# Shaping a nanobody interface against phosphoribosylanthranilate isomerase

The target was N-(5'-phosphoribosyl)anthranilate isomerase, a tryptophan biosynthesis enzyme, from a Gammaproteobacteria bacterium. The site lay across its N-terminal segment, two helices and several neighbouring strands and loops. All structures and binding outcomes here were computed, not measured.

Target sequence: MPTMSVVVKFCGITTVEDAIHSVDFGCNAIGLNFYEHSRRLVSLKTAEAIVRSIGNSVKTVAVFVDPEVEEVMRVVKEVRVDYLQFHGDESAAFCEQFQVPFVKAISVTEGFDFDEFSDKYRRARALMLDSSAGVDRGGTGTTFDWALWPKGAKQRIILAGGLDETNVAQAIQQTNPWAVDVASGIEKDGGPAKDAQKMEAFMNEVLRVGG

Starting nanobody: DVQLVESGGGLVQAGGSLRLSCAASGFTFSESNMYWGRQAPGKGREWVSGISPRGAFTAYASSVKGRFTISRDNAKNTLYLQMNNLKPEDTALYYCVKFDFDFPPPDDDRGVFDYWGQGTQVTVSS

Predicted complex (target, then binder):
Amino acid sequence: MPTMSVVVKFCGITTVEDAIHSVDFGCNAIGLNFYEHSRRLVSLKTAEAIVRSIGNSVKTVAVFVDPEVEEVMRVVKEVRVDYLQFHGDESAAFCEQFQVPFVKAISVTEGFDFDEFSDKYRRARALMLDSSAGVDRGGTGTTFDWALWPKGAKQRIILAGGLDETNVAQAIQQTNPWAVDVASGIEKDGGPAKDAQKMEAFMNEVLRVGG
Amino acid sequence: DVQLVESGGGLVQAGGSLRLSCAASGFTFSESNMYWGRQAPGKGREWVSGISPRGAFTAYASSVKGRFTISRDNAKNTLYLQMNNLKPEDTALYYCVKFDFDFPPPDDDRGVFDYWGQGTQVTVSS
């Protein structure tokens, strides 16, 4: 089917302006980061304003790294996001308790066992494979070796880490992912604000390859 | 229920123009990305053009860029495709397309939904 078969998520949205740009450039989901050490950290007030500004035009994903239960519950209650994304070492039981669909992310390293990961998080709505590690989970600007991508996998897998307009077409062609995620690759120098020209260029490359 | 109804196709000589329309209902049109696709005889479906909810971003397949213009009227829930300088290779059934997704359970492959209309035939004679 000649369709837009690759979902696009713009992660680390910190302003209403960037959220509206995300909608205007046709992305499918945005990420709001609640990890206290992230330079893309957003307050509950700003996150609620973002969600209100975009209505149902894109899906919203709250991003956490090893949060406390209370932190997640506060976001769920006050921001009303569509999905949760757990990017740390959270157990499957931890992720499942909130009655909100979730994405589980993991950093890909040599020796990564995809079958073990996918079985452990079999309740996740999508799995994210990322190049990042440690406290700067997600958005580091580096890629992992796409030869490590689990070929033939039936799961919905989000490709993340180091993507930008110069490499996303090749990334899609090599991995055939369900979705792509981009954070730093669409930022202005010094971030976390997004660069509208980079956002547009990223979307053009995804559409060109999906055609 | 999502409904997409295309019109405006027909027979036209090479170099001519046509304007396609798509009447949309069953969803919030003004909040949706919208697309045109086409299927030439004996070929698979291909993407032609896309437009974001407020029309701020448009994109085109390389084969039609510069000749086709996508637009939308959100007050009328209508999508348009202006096709200029038509070529015989543009001969196809043209579809209005709504692309949507959700993060469904892993054992459900309905995470990405293509809604396609019935299509309107465009035939370009040499």

Numbering runs sequentially along each chain, not by an antibody scheme. Initially, the binder's CDR1 touched target Met4, Gly26 and Asn56, CDR2 lay against the helices bearing Asp24 and Leu207, and CDR3 reached Val7, Tyr83 and Trp178. Every mutation was in the binder, and each variant was compared with the template, the best design up to that point.

## CDR3 and the CDR2 loop

Phe103Tyr/Val112Ile improved the modelled interface and became the template. The longer Ile112 kept target Trp178 and also reached Val7, while binder Asp102 gained a salt bridge to target Lys59. These gains may have offset losses at position 103, where tyrosine gave up backbone hydrogen bonds to target Tyr83 and Arg125 and packed only against the latter.

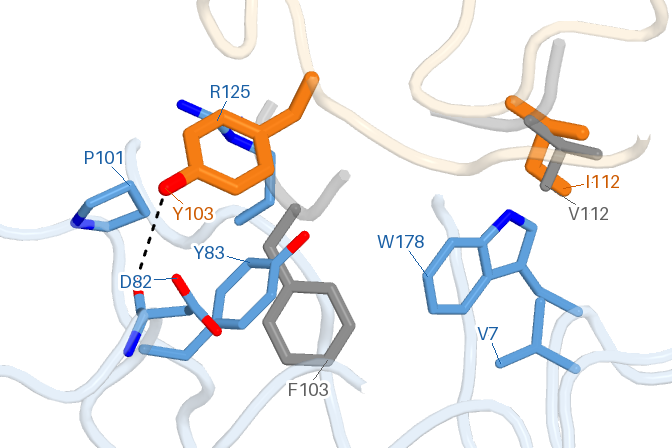
Phe103Tyr/Val112Ile near target Val7, Tyr83, Arg125 and Trp178, with the old binder overlaid on the new pose (old side chains gray, new ones orange, target residues blue). Here and below, any dashes link polar atoms that lie close in one sampled model; a bond that most other predictions lack is treated as absent in the text.

Ser52Phe/Ala56Thr/Asp102Pro/Pro104Phe underperformed badly in silico. No reliable pose emerged, so the cause was uncertain. Phenylalanine could not have reproduced the hydrogen bond from Ser52 to the target's Asp24 backbone, nor proline the salt bridge to its Lys59.

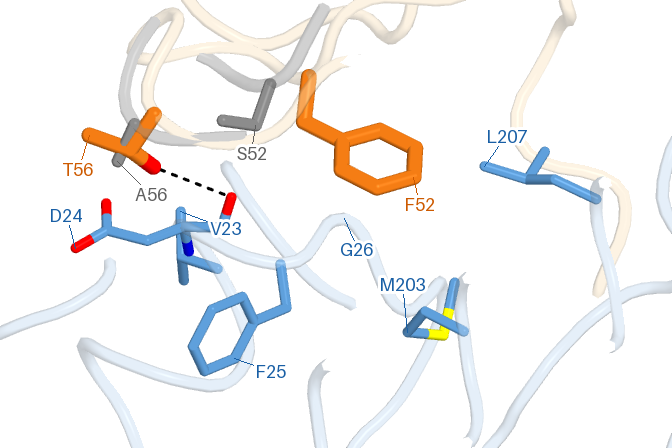
Ser52Phe and Ala56Thr beside target Val23, Asp24, Phe25 and Gly26.

Ala56Val/Asp109Gly outperformed the template in silico and replaced it. Val56 rested against target Asp24, as alanine had, and Gly109 only grazed target Lys154 and Arg156. Such similar contacts left the gain unexplained.

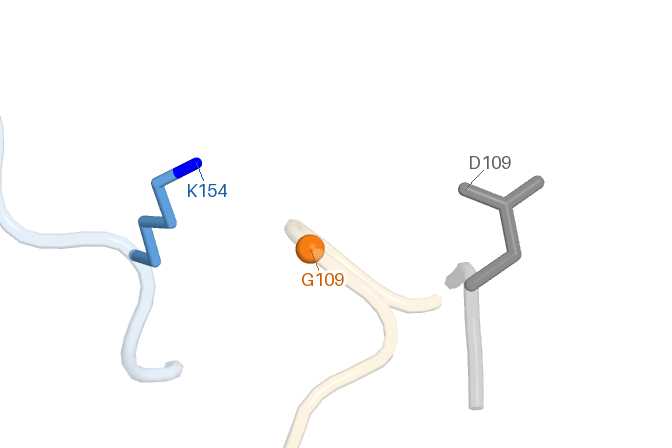
Asp109Gly near target Lys154, with the old binder overlaid on the new pose.

With Gly109Tyr/Ile112Leu, the modelled interface deteriorated. Neither new residue held a steady contact, and the packing of Ile112 against target Val7 and Trp178 disappeared. Leucine branches farther from the backbone and may have fitted less well, although the tyrosine could also have displaced the loop.

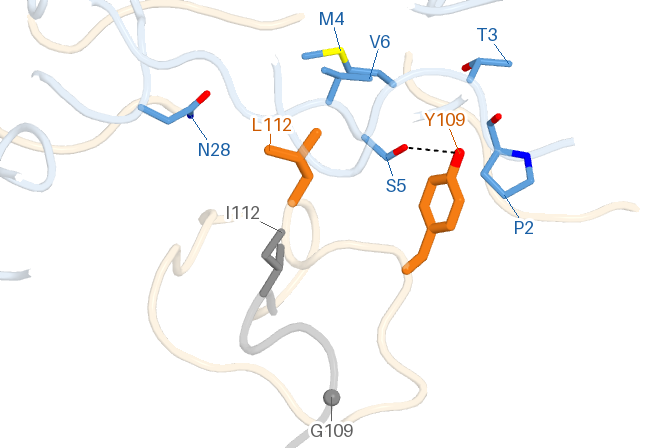
Ile112Leu/Gly109Tyr with target Pro2 to Val6 and Asn28, the old binder overlaid on the new pose.

## Contacts across the three loops

Glu31Thr/Phe101His underperformed in silico. The shorter Thr31 lost glutamate's hydrogen bond to the target's Asn56 backbone. Phe101 had nestled among target Val7, Asn28, Lys59 and Trp178, but the more polar histidine retained only Val7, and the pose shifted.

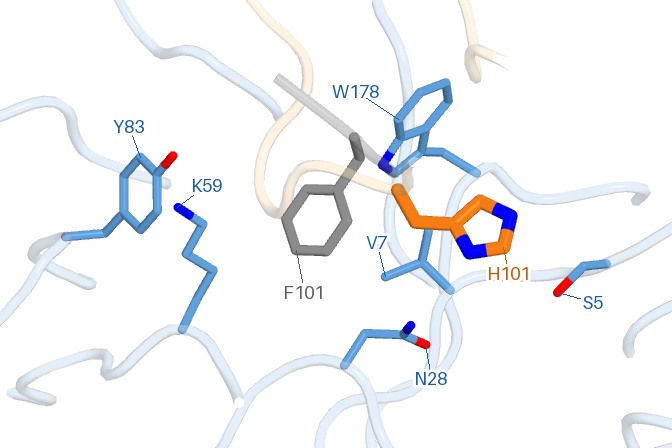
Phe101His among target Val7, Asn28, Lys59 and Trp178.

Ser52Thr/Pro53Asp/Phe99Pro/Tyr103Ile made the modelled interface deteriorate sharply. Thr52 lost the hydrogen bond to target Asp24, Asp53 only brushed target Val23, and Pro99 gave up target Met4 and Val7. CDR1 contacts also fell away. Ile103 restored the backbone bonds to target Tyr83 and Arg125, so a useful mutation may have been masked by its companions.

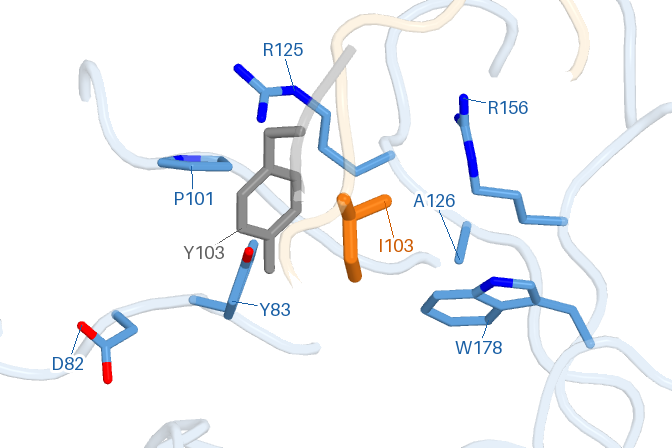
Tyr103Ile beside target Tyr83, Arg125, Arg156 and Trp178.

Arg54Tyr/Pro105Tyr/Gly111Glu/Asp114Leu fell far short of the template in silico and could not be placed with confidence. Of the original residues, only Arg54 had made more than a glancing contact, a salt bridge to target Asp24. Its removal was a plausible but unproven cause.

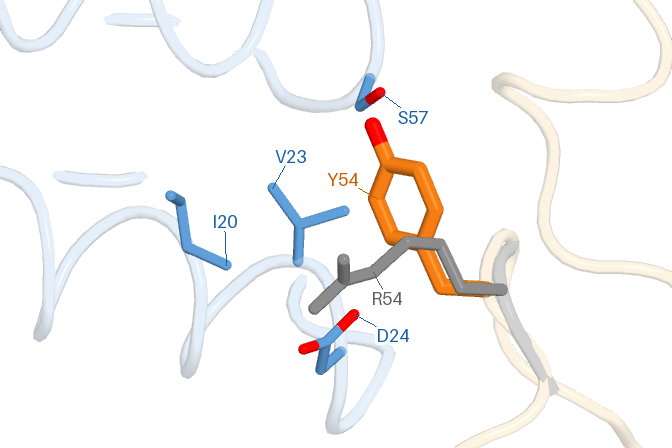
Arg54Tyr near target Ile20, Val23 and Asp24, with the variant overlaid on the earlier design's pose.

## CDR3 along the strands and N-terminal segment

Phe99Arg/Tyr103Leu/Pro104Gly/Asp114Met improved the modelled interface and was carried forward. Arg99 hydrogen-bonded to the backbone of target Met4 and Val6, which phenylalanine's ring could not do, and Met114 packed against target Met4, which aspartate had only skimmed. Leu103 settled against target Tyr83, Arg125, Ala126 and Trp178, forming backbone bonds to the first two. Binder Gly104, Pro105 and Gly109 gained backbone bonds to target Arg156, perhaps because replacing the rigid Pro104 freed the loop. No single mutation could be credited.

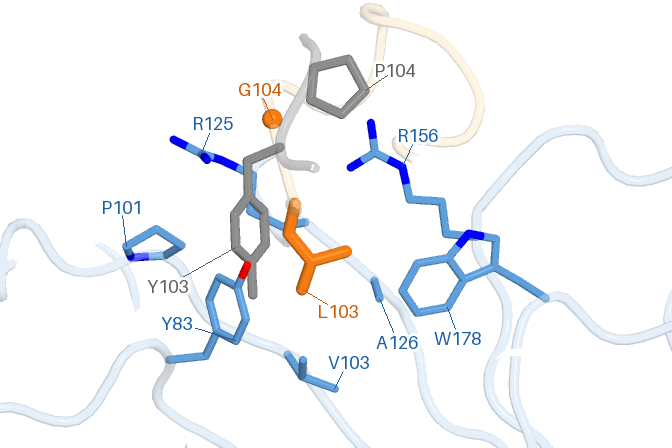
Tyr103Leu and Pro104Gly beside target Tyr83, Arg125, Arg156 and Trp178.

Phe101Met/Arg110Leu underperformed the new template in silico. Met101 kept most of phenylalanine's partners but lost target Asn28. Leu110 preserved the backbone bonds to target Arg156 and Trp178 but no longer packed on the tryptophan, whose ring often suits arginine. Binder Asp102 also lost its hydrogen bond to target Tyr83.

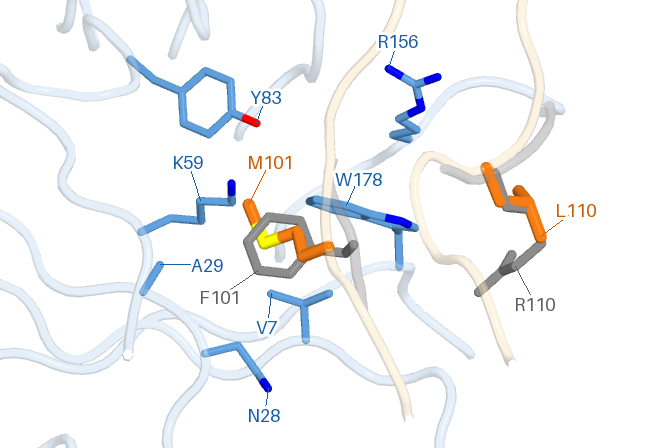
Phe101Met/Arg110Leu with target Val7, Asn28, Lys59, Arg156 and Trp178.

The modelled interface deteriorated with Arg99Met/Leu103Tyr/Pro106Ser/Arg110Ser. Met99 still touched target Met4 but had no side-chain donor for the backbone there. Tyr103 packed broadly yet again lacked the backbone bonds. Ser106 left target Arg123, and Ser110 kept only its backbone bond to target Trp178.

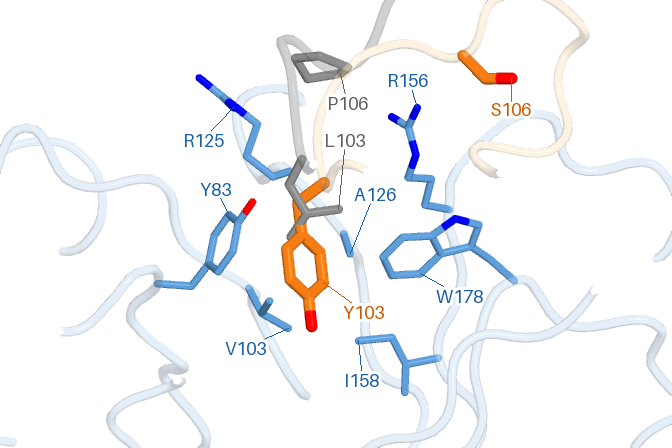
Leu103Tyr and Pro106Ser near target Tyr83, Arg125, Arg156 and Trp178.

Arg99Asn/Phe101Leu/Arg110Glu/Gly111Tyr also underperformed in silico. Asn99, though polar, was probably too short to reach the target's Met4 and Val6 backbone. Glu110 made no lasting contact, and Tyr111, like glycine, only brushed target Arg156. Leu101 retained all of phenylalanine's packing partners, making it a less likely cause.

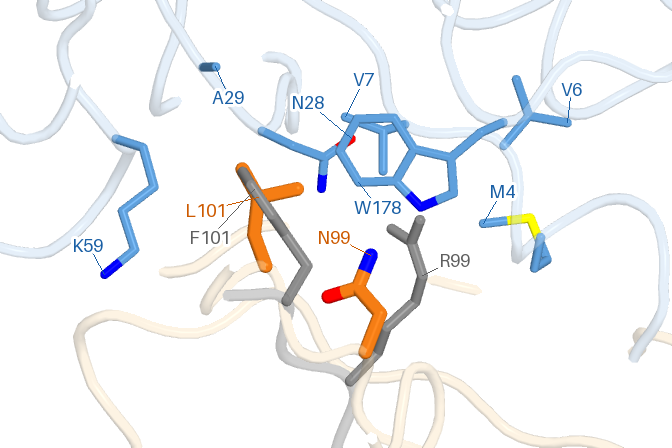
Phe101Leu and Arg99Asn near target Met4, Val6, Val7 and Trp178.

Gly104Val/Gly109Asn left the modelled interface essentially unchanged, and the template was kept. Val104 maintained the backbone bond to target Arg156, so glycine was not required for it. Asn109 and binder Pro105 lost theirs, while the proline gained packing against target Arg125, suggesting some latitude in this stretch.

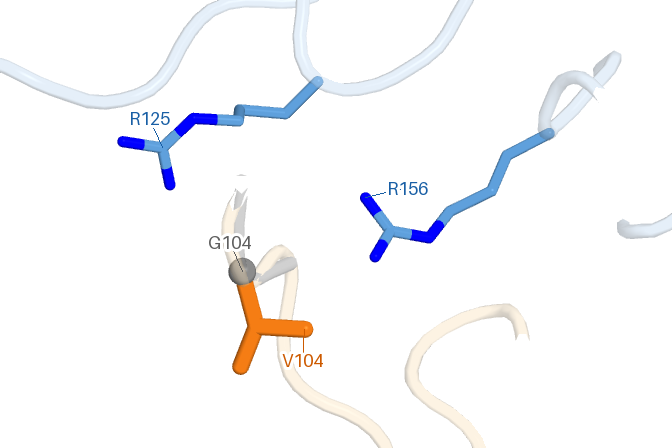
Gly104Val beside target Arg125 and Arg156.

## The helical patch and its neighbours

Ser52Gly/Arg54Tyr caused a large deterioration in the modelled interface. Glycine removed the hydroxyl that had bonded to the target's Asp24 backbone, and tyrosine removed the salt bridge to its side chain. Tyr54 packed against target Ile20, Val23 and Asp24 and made a backbone bond to the last, apparently without compensating.

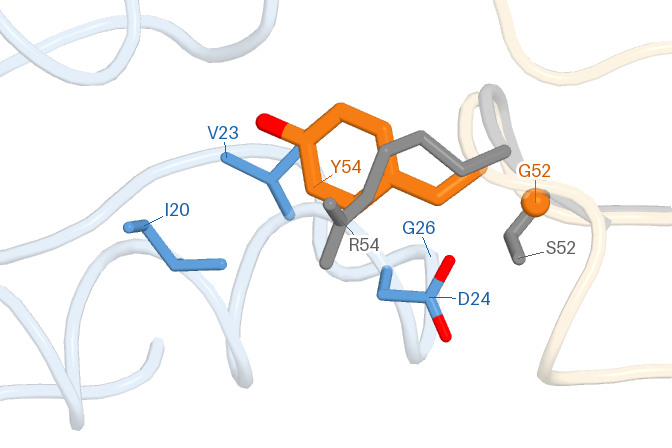
Ser52Gly/Arg54Tyr beside target Ile20, Val23, Asp24 and Gly26.

Phe57Ile/Ile112Gly underperformed by a wide margin in silico. The Phe57 ring had spanned two target helices, touching Phe25, Glu200, Met203, Asn204 and Leu207, whereas isoleucine reached only the last two. Gly112 had no side chain to cover target Ser5 and Val7. The pose shifted, and CDR1 lost contacts with target Gly26 and Asn56.

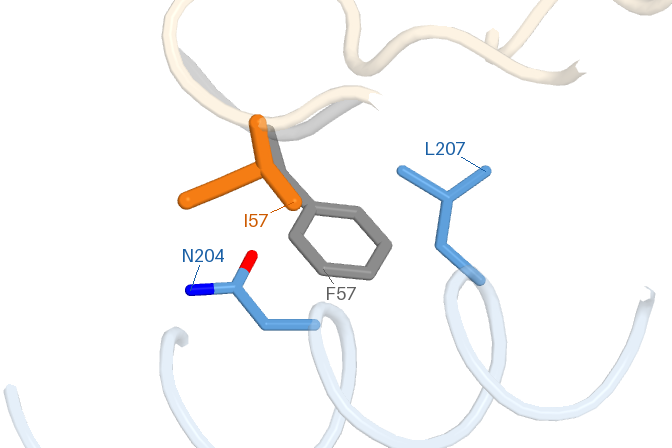
Phe57Ile near target Asn204 and Leu207, with the old binder overlaid on the new pose.

Under Pro53Ala/Ile112Asp, the modelled interface deteriorated. Ala53 lost target Val23, and the charged Asp112 lost target Ser5 and Val7, a partly nonpolar surface that probably suited it poorly. Binder Arg99 traded its bonds to the target's Met4 and Val6 backbone for one to Ser5.

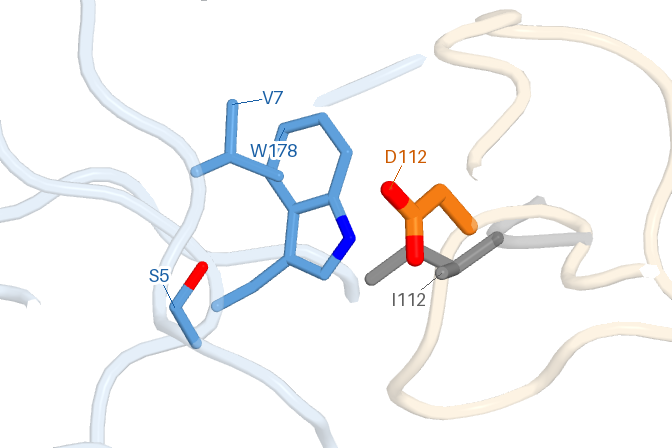
Ile112Asp near target Ser5, Val7 and Trp178.

Tyr35Arg/Phe101His greatly underperformed in silico. Arg35 abandoned target Met4 to hydrogen-bond with the backbone of Gly211. His101 left target Val7 and Trp178 for Asn56 and Ser57, keeping only Lys59. The new polar contacts seemed a poor exchange for the lost aromatic packing.

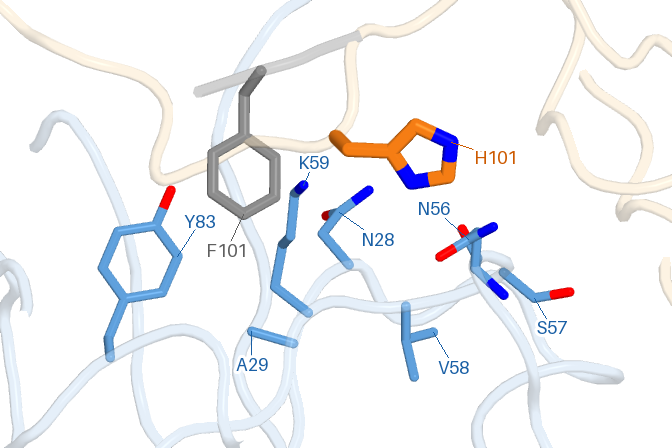
Phe101His near target Asn28, Asn56, Ser57 and Lys59.

Asn33Ser/Ser52Arg/Arg54Ile/Pro106Glu lagged far behind the template in silico. No trustworthy pose remained to show why. The mutations had replaced residues that hydrogen-bonded to the target's Gly26 and Asp24 backbone, paired with the Asp24 charge and packed against Arg123.

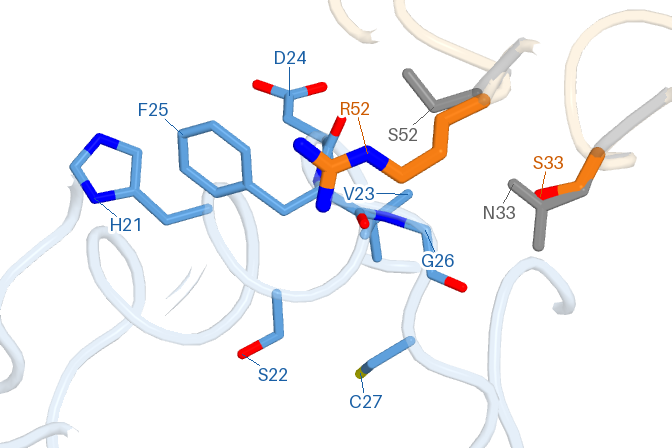
Ser52Arg and Asn33Ser near target His21 to Cys27, with the variant overlaid on the earlier design's pose.

## The interface as a whole

The best design carried Ala56Val/Phe99Arg/Phe103Leu/Pro104Gly/Asp109Gly/Val112Ile/Asp114Met. It far outperformed the starting nanobody in silico, and its interface was predicted with confidence.

Final nanobody: DVQLVESGGGLVQAGGSLRLSCAASGFTFSESNMYWGRQAPGKGREWVSGISPRGVFTAYASSVKGRFTISRDNAKNTLYLQMNNLKPEDTALYYCVKRDFDLGPPDDGRGIFMYWGQGTQVTVSS

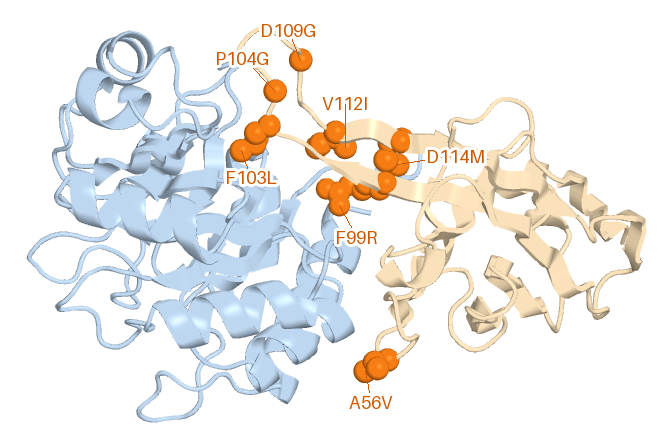
The final complex, with the target pale blue, the binder pale orange and side chains that differ from the start as orange spheres.

Because mutations came in groups, preferences at single positions remained inferences. At the helices, the predictions favored a small hydroxyl at binder position 52 and a positive charge at 54, both serving target Asp24, with a broad aromatic ring at 57. Binder Glu31, Asn33, Tyr35 and Pro53 supported this patch.

In CDR3, they favored a long hydrogen-bond donor at 99 for the target's N-terminal backbone, and hydrophobic side chains at 101, 103, 112 and 114 to cover target Met4, Val7, Tyr83 and Trp178. Phenylalanine, leucine, isoleucine and methionine, respectively, filled those roles, with binder Arg110 lying against target Trp178. Positions 104 and 109 appeared more tolerant.

The predictions argued against disturbing the binder residues around target Asp24, shrinking Phe57, placing histidine at 101, or putting glycine or a negative charge at 112.